# Mutating a minibinder against a PemK/MazF family toxin

The target is a type II toxin-antitoxin system PemK/MazF family toxin from Pirellulaceae.

Target sequence: MPIKFHPGVGQVLYCDFDAGGFQPPEMVKSRPVIVLSRSNKSDICTVVPLSGTVPNPVLPHHHKINPDSLPQRVADKGEWWVKGDMIATVGFFRLDRVKEGRNHHGKRQYSTKKVSKADLLAVKMCVIHALCMNDLTSGQQ

Starting binder: SAARAFRIVSGFALSHGYDELLAELIRSADRFLRTGDEEQFLRDAVSIQIRAFKANDEEDAANQ

Folding the sequences together gives this model.
């Protein structure tokens, strides 16, 4: 269910980067993302996806997110890295909340978790570092 | 590269209606295209993006 609200900066959501009919097999999965900005004027925001692929080598635009900053269901799936060059502006129709099970009445619950201030600053710094990357380093995952 | 920097910074500025920062970026990109000075453009893009993050943080705090 796509969000219909303006997410907060630092909020963790799922993003479907394949929505809109483009479907290479590797692109059919939703990814967790961190919201870096909100817009009051339109149903868009800027996000950075989390990657389960450990970069080799680790470069200045890479940052490992502290698992304590993430919803438990996201943290449980592995080690998550930000790669600052992967920042994207997406419409709300791509974004969905992270599920947290059901309450005692069977009602679906959702995470409202935001990453820590330290992780958020580090992610913004990854984006800044990505601005100056040369083409050889931009190919690193 | 200059193209990646322009895409990132302009996308952020457009998303938030930061028209003055976008205009600065466009002027810096135009100067780069005329002079070939990519390093100066990248420094300008960094400065603009830092200010854009600060402006967005202030807006987000005001909406808390």
């Amino acid at each position: 269910m796509p969000i219909k609200f303006h997410p907060g900066v630092g909020q963790v959501l799922y993003c479907d980067f394949d929505a809109g009919g483009f479907q290479p097999p590797e692109m059919v999965k939703s990814r967790p993302v961190i919201v870096l900005s909100r817009s009051n004027k339109s149903d868009i925001c800027t996000v950075v996806p989390l990657s389960g692929t450990v970069p080799n080598p680790v470069l200045p635009h890479h940052h490992k997110i502290n698992p304590d900053s993430l919803p438990q269901r996201v943290a449980d799936k592995g080690e998550w890295w930000v790669k600052g060059d992967m920042i994207a502006t997406v419409g709300f129709f791509r974004l969905d909340r992270v599920k947290e099970g059901r309450n005692h009445h069977g009602k679906r619950q959702y995470s409202t978790k935001k990453v820590s201030k330290a992780d958020l600053l580090a992610v913004k710094m990854c984006v800044i570092h990505a601005l100056c990357m040369n083409d050889l380093t931009s190919g690193q995952q | 590269s200059a193209a990646r920097a322009f895409r990132i910074v302009s996308g952020f500025a457009l998303s938030h209606g930061y028209d003055e920062l976008l205009a600065e970026l466009i002027r810096s990109a135009d100067r780069f295209l005329r002079t070939g000075d990519e390093e100066q453009f990248l420094r300008d893009a960094v400065s603009i993006q830092i200010r854009a993050f600060k402006a967005n943080d202030e807006e987000d705090a005001a909406n808390q």

Every structure and every effect on binding described here was predicted by computer, not measured.

## Binder helix 3 and the target's L36–S42 loop

Round 1 made the binder mutations D60M+N63D in helix 3, where D60 rested against target V9 and N63 grazed target R38 and N40. The variant came out behind the starting design in the prediction. M60 touched target V9 and R38, and D63 formed a salt bridge with R38. That bridge may not have made up for losing a short, acidic side chain at position 60.

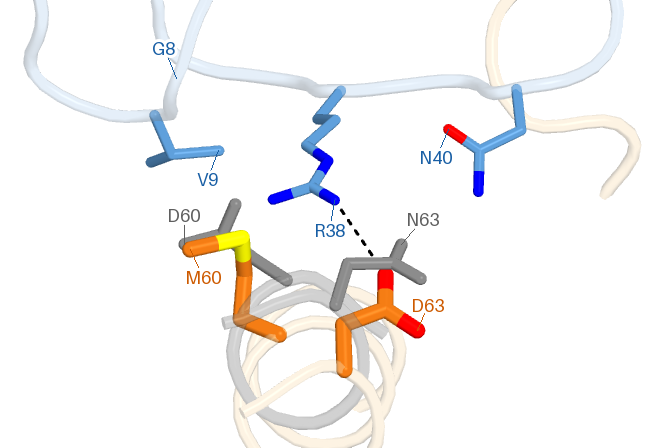
D60M+N63D beside target V9, R38 and N40, with old side chains in gray, new ones in orange and target residues in blue. Throughout, dashed lines are the polar contacts of just the one model drawn; the text goes by what most predictions agree on, which may be fewer bonds.

Round 2 tried L14G+N56S. L14, in helix 1, had no lasting target contact, while N56 lay against target S37 and hydrogen-bonded to the R38 backbone. This pair came out ahead in the prediction and became the parent, the design on which further mutations were made. G14 stayed off the target, and S56 hydrogen-bonded to target S37. A compact hydroxyl may fit close to this loop more easily than an amide, though G14 could have contributed indirectly.

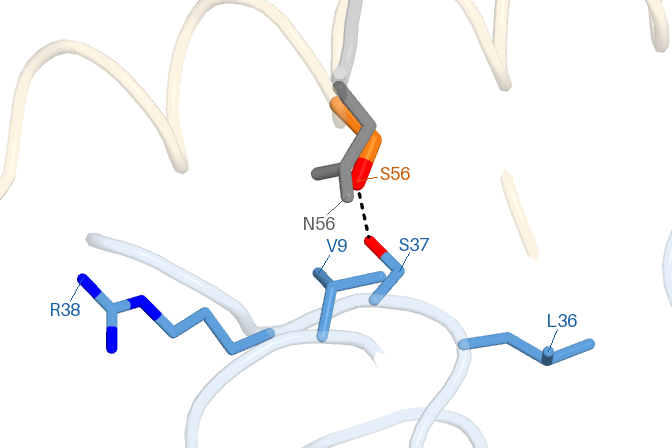
N56S beside target L36, S37 and R38.

## Binder helix 3 and the target's K124–L131 helix

Round 3 introduced Q49L+F53V. Q49 lay on target I128 and L131, and the F53 ring spanned target L36, K124, V127 and I128. The prediction put the variant far behind the parent. No reliable bound arrangement emerged, so its contacts could not be read. Valine is much smaller than phenylalanine and less suited to a helix, so it may have left this largely nonpolar patch unfilled.

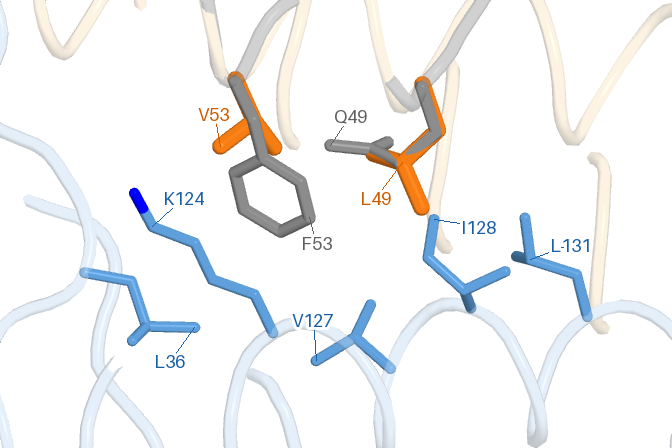
Q49L+F53V laid onto the parent's pose, near target L36, K124, V127, I128 and L131.

Round 4 combined Q49T+D60T. Q49 again covered target I128 and L131, while D60 touched target V9 and now paired with R38. The variant finished far behind in the prediction. T49 kept its neighbors, but T60 only brushed target V9 and R38, and binder F53 lost target I128. The missing charge probably hurt, and the branched threonines may also have weakened the helix.

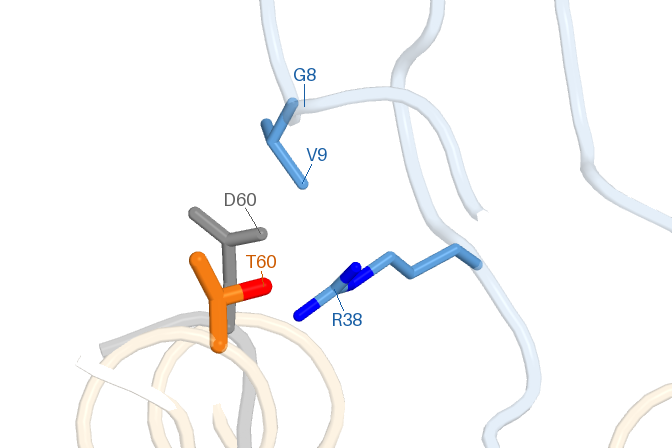
D60T beside target G8, V9 and R38.

## Binder helices 1 and 3 along the interface

In round 5 the mutations were H16L+F32Y. H16, at the end of helix 1, lay along target S37–S39, hydrogen-bonding to S37 and the R38 backbone. F32, in helix 2, made no regular target contact. The variant came out ahead in the prediction, and both mutations passed into the parent. L16 touched target S37 and S39 without those hydrogen bonds, Y32 stayed clear, and binder F53 lost target L36. These contacts do not explain the gain, although leucine may be easier than histidine to shield from water.

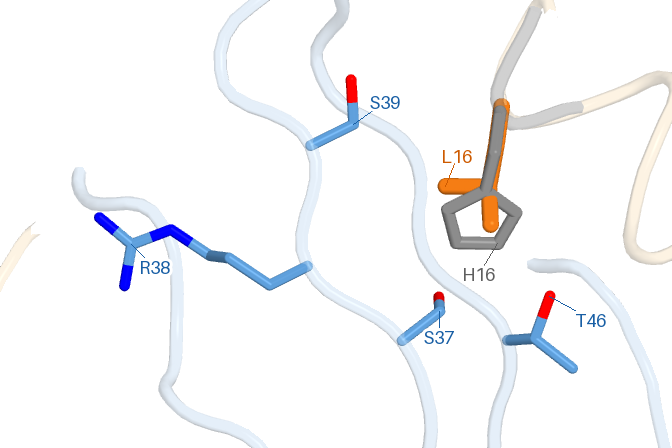
H16L beside target S37, R38 and S39.

Round 6 tested D60E+N63D. In this parent, D60 touched target G8, V9 and R38, with a hydrogen bond to the V9 backbone and a salt bridge to R38. N63 touched target R38 and hydrogen-bonded to N40. In the prediction, the pair came out behind. E60 kept the backbone bond but paired with target K114, while D63 bridged to R38 and kept N40. Binder R7 and S15 gained hydrogen bonds, and L16 lost target S39. Side-chain length may therefore matter at position 60, as well as charge.

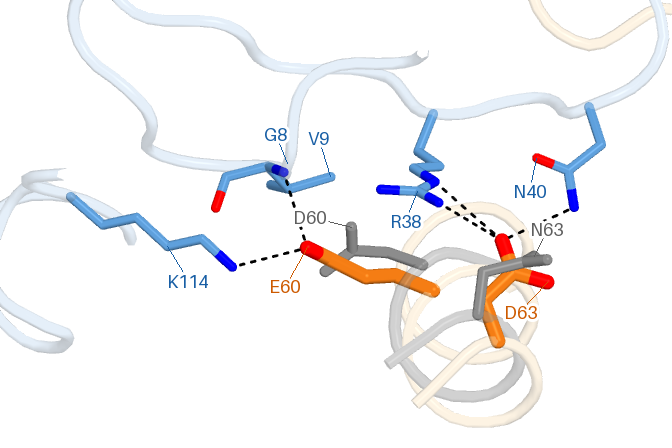
D60E+N63D beside target V9, R38, N40 and K114.

R7L+I50K followed in round 7. R7 had no persistent target contact, and I50 sat against target I128. This left the variant far behind in the prediction, with no dependable placement on the target. Pressing a charged lysine against a nonpolar isoleucine is the likeliest cause, though R7L was not tested separately.

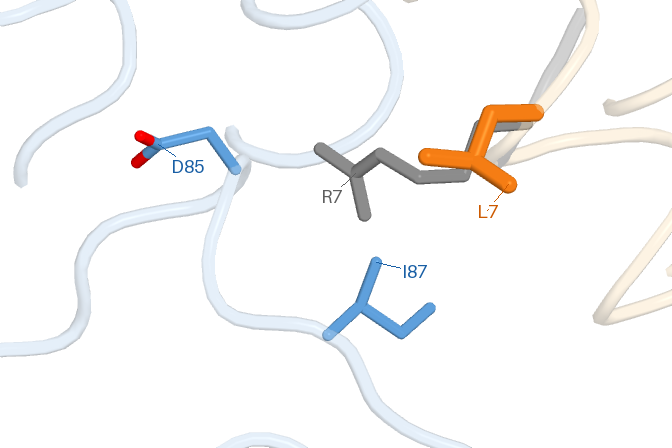
R7L laid onto the parent's pose, near target D85 and I87.

Round 8 brought F12N+I50L. The F12 ring covered target L36, S37 and T46, and I50 touched target I128. The variant came out behind its parent in the prediction. N12 hydrogen-bonded to target S37 and T46 but no longer reached L36. L50 retained target I128, whereas binder F53 lost it. The new hydrogen bonds probably could not replace the surface buried by the ring.

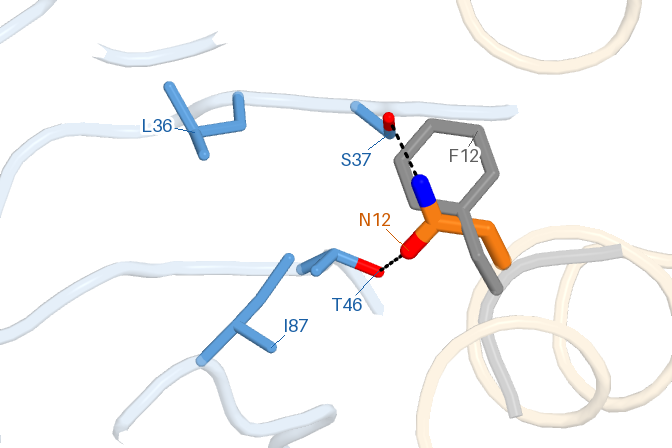
F12N beside target L36, S37 and T46.

Round 9 made A45P+E59D in helix 3. A45 only skimmed target L131, while E59 lay along target R38 and S39 and hydrogen-bonded to the N40 backbone. The prediction placed this variant far behind and gave no trustworthy model of the complex. Proline cannot donate the backbone hydrogen bond that a helix needs, so it may have distorted helix 3. The shorter D59 could have added to the loss.

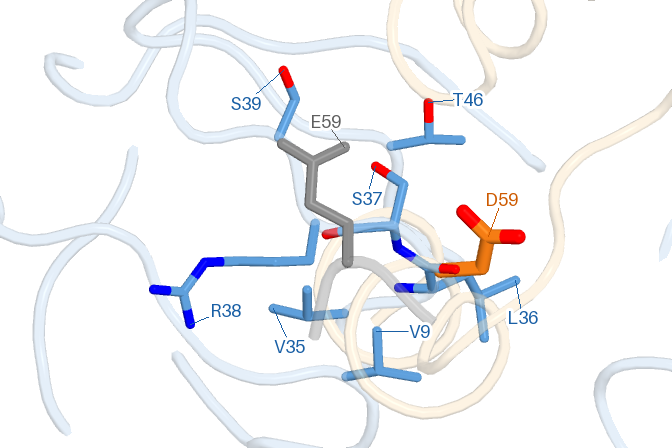
E59D laid onto the parent's pose, near target S37, R38 and S39.

Round 10 paired L16N+A45L. L16 touched target S37 and S39, and A45 was at the fringe of target L131. The result came out behind in the prediction. N16 touched target S37 and hydrogen-bonded to the R38 backbone, while L45 found no stable partner. The binder also shifted, and its S1 and R4 lost hydrogen bonds to target M133 as others formed along helix 1. As with histidine, a polar group at position 16 seemed to offer no advantage, though the shift clouds that reading.

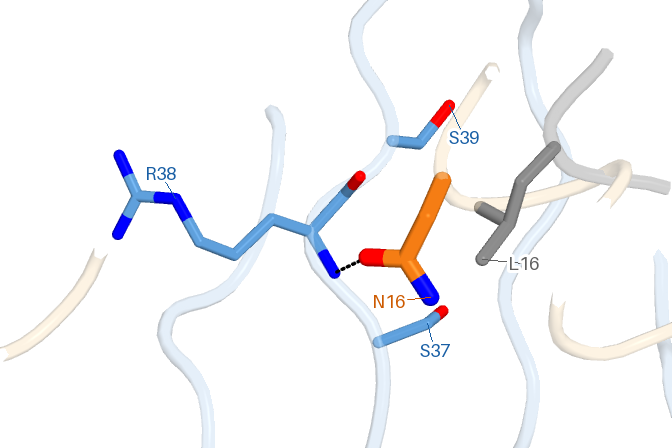
L16N beside target S37, R38 and S39.

## The central patch and its polar rim

Round 11 tried S56D+D60F. S56 now hydrogen-bonded to the backbone of target R38, and D60 held its contacts with target G8, V9 and R38. Together the mutations came out far behind in the prediction. D56 made only glancing contact with target V9 and L36–R38, and F60 with V9 and K114. Aspartate is a poor partner for backbone carbonyls and phenylalanine cannot form a salt bridge, so both may have loosened this end of the helix.

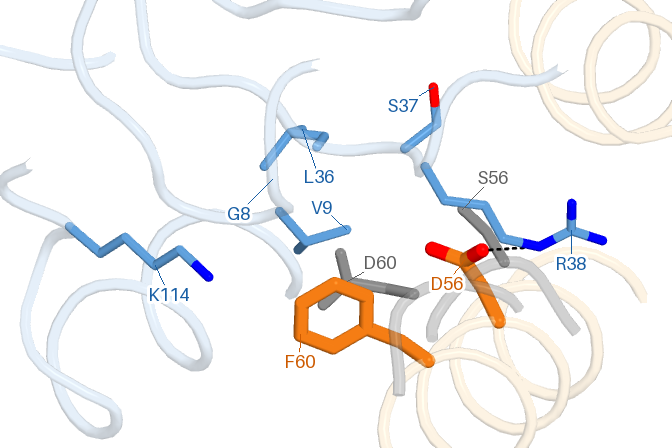
S56D+D60F beside target V9, L36, S37, R38 and K114.

For round 12 the mutations were F53L+D60E. F53 lay across target K124, V127 and I128, and D60 was anchored at target V9 and R38. The variant ended far behind the parent in the prediction. L53 no longer reached target V127, and binder V46 lost target I128. E60 kept the R38 salt bridge but lost the bond to the V9 backbone. Leucine may be too small for this patch, although D60E had already appeared in an unfavorable pair.

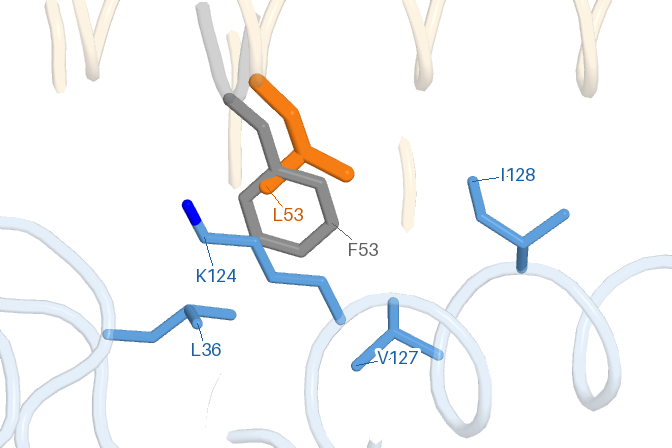
F53L beside target K124, V127 and I128.

Round 13 tested S15M+D57S. S15 touched target I44, and D57 formed a salt bridge with target K124. In the prediction, this combination fell far behind. M15 spread across target I44, C45 and T46, and S57 made a neutral hydrogen bond to K124. The wider contact may have reflected crowding, and giving up the charge pair probably cost something too.

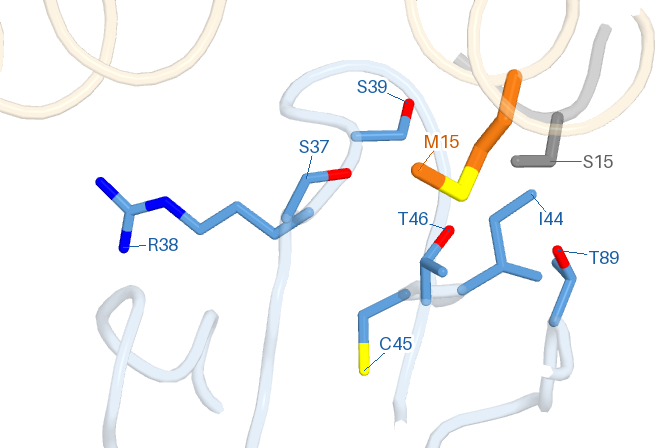
S15M beside target I44, C45 and T46.

Round 14 introduced Q49R+E59M. Q49 sat over target I128 and L131, and E59 ran along target R38–N40. The variant came out far behind in the prediction, and its position on the target was uncertain. Arginine would bring a charge to a nonpolar surface, while methionine would remove an acid from a basic loop. Either could have been responsible.

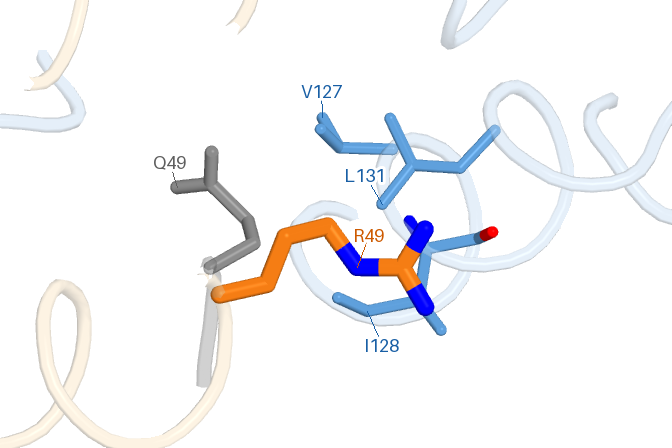
Q49R laid onto the parent's pose, near target V127, I128 and L131.

Round 15 changed helix 1 with I8W+F12S. I8 nestled against target I87 and L131, and F12 covered target L36, S37 and T46. The prediction left this variant far behind. W8 added target D85 and A130 to its neighbors, but S12 only grazed target T46 and T89. Binder S1 lost its bonds to target M133 and D135, and binder A5 left L131. Tryptophan may have pried up the start of the helix while serine left a gap.

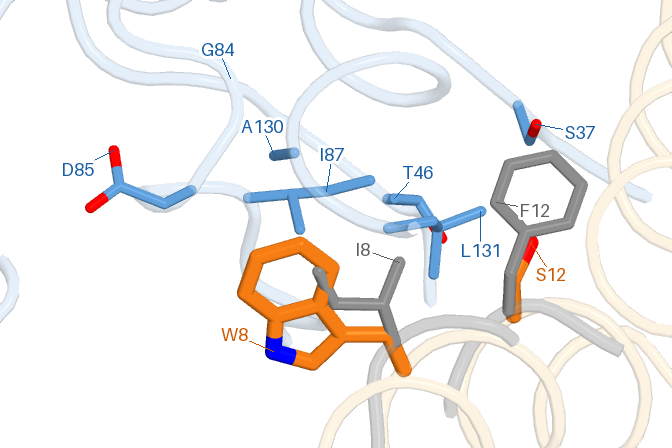
I8W+F12S beside target T46, D85, I87, A130 and L131.

Round 16 combined E59A+N63D. Both original residues touched target R38 and hydrogen-bonded to N40, and E59 also reached S39. The variant came out about level in the prediction, and the parent was kept. A59 retained only target R38, with which D63 formed a salt bridge. The acid gained may have offset the one lost, or neither position matters much. This suggests that position 60 drove the losses in rounds 1 and 6.

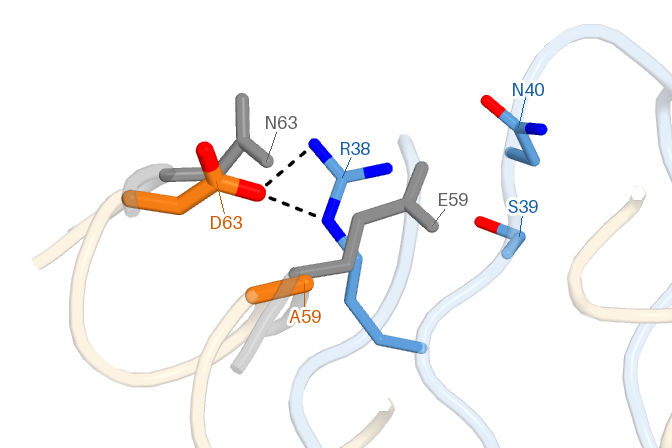
E59A+N63D beside target R38, S39 and N40.

Round 17 tried Y18N+Q49L. Y18, in the loop after helix 1, brushed target R38, and Q49 lay on target I128 and L131. This variant came out ahead in the prediction and became the new parent. L49 kept the same neighbors, and N18 made no lasting contact. Binder S15 gained target S37 and C45, while L16 traded its packing for a backbone hydrogen bond to target S39. Leucine plausibly suits the nonpolar patch better than glutamine, though N18 may have helped the neighboring residues settle. In hindsight, F53V was the likelier problem in round 3.

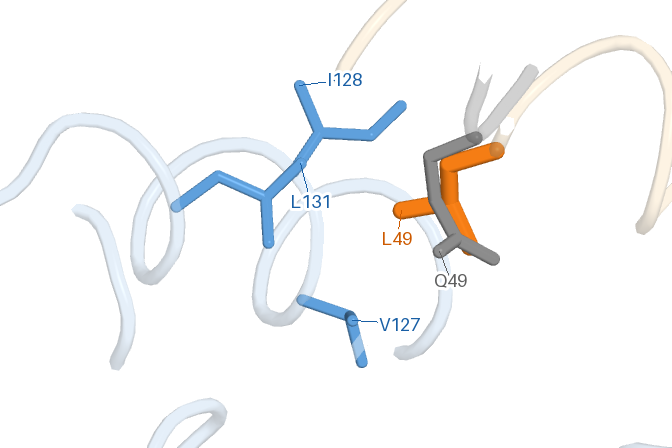
Q49L beside target V127, I128 and L131.

Round 18 made F12E+E59K. F12 lay over target L36, S37 and T46, and E59 along target R38–N40. The pair came out far behind in the prediction. E12 touched only target S37 and K59 only R38. Binder F53 regained target L36 but lost I128, and binder L16 and S56 lost hydrogen bonds to the target's loop. A charge in the ring's place and a lysine next to an arginine were probably both unfavorable.

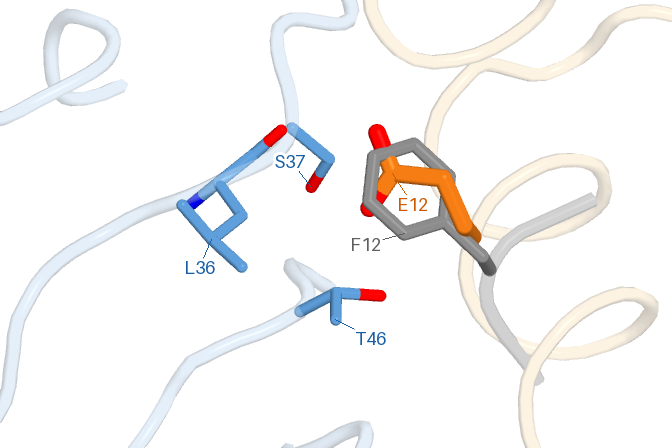
F12E beside target L36, S37 and T46.

## The interface as a whole

The best design was the one from round 17, carrying L14G+H16L+Y18N+F32Y+Q49L+N56S. It came out far ahead of the starting binder in the prediction, with a confidently modelled interface.

Final binder: SAARAFRIVSGFAGSLGNDELLAELIRSADRYLRTGDEEQFLRDAVSILIRAFKASDEEDAANQ

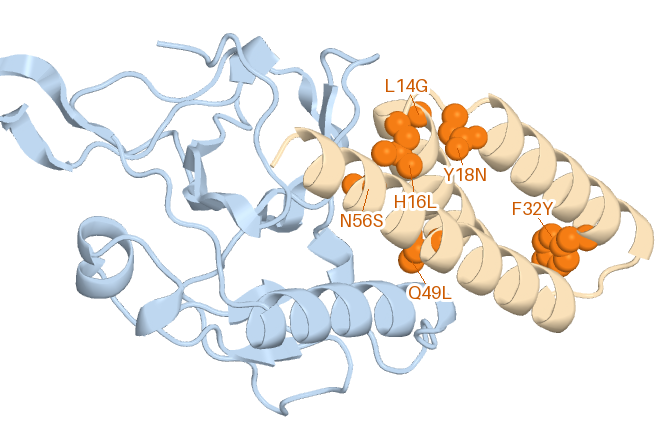
The final complex, with the target in pale blue, the binder in pale orange and the side chains that differ from the start as orange spheres.

Because mutations came in pairs, the preferences at single positions are inferences. The predictions favor a nonpolar center, with binder A5, I8, V9, V46, L49 and I50 covering target I87, I128 and L131. They also favor two aromatic rings: binder F12 over target L36, S37 and T46, and binder F53 over target K124, V127 and I128. Every variant that replaced either ring came out behind.

Along the target's loop, the predictions favor small hydrogen-bonding serines at binder positions 15 and 56, and leucine at 16. At the rim they favor aspartate at binder 57, facing target K124, and at 60, by target V9, R38 and K114. Binder 59 and 63 appear more tolerant, at least when an acid remains near target R38. Binder S1, R4 and R7 hold helix 1 through hydrogen bonds to the target's backbone in the final model.

The predictions argue against charges in the nonpolar center, proline within helix 3, and bulkier residues at binder 8, 15 or 60. They also caution against judging a mutation by its new contacts alone, since added hydrogen bonds and salt bridges often accompanied weaker predicted binding.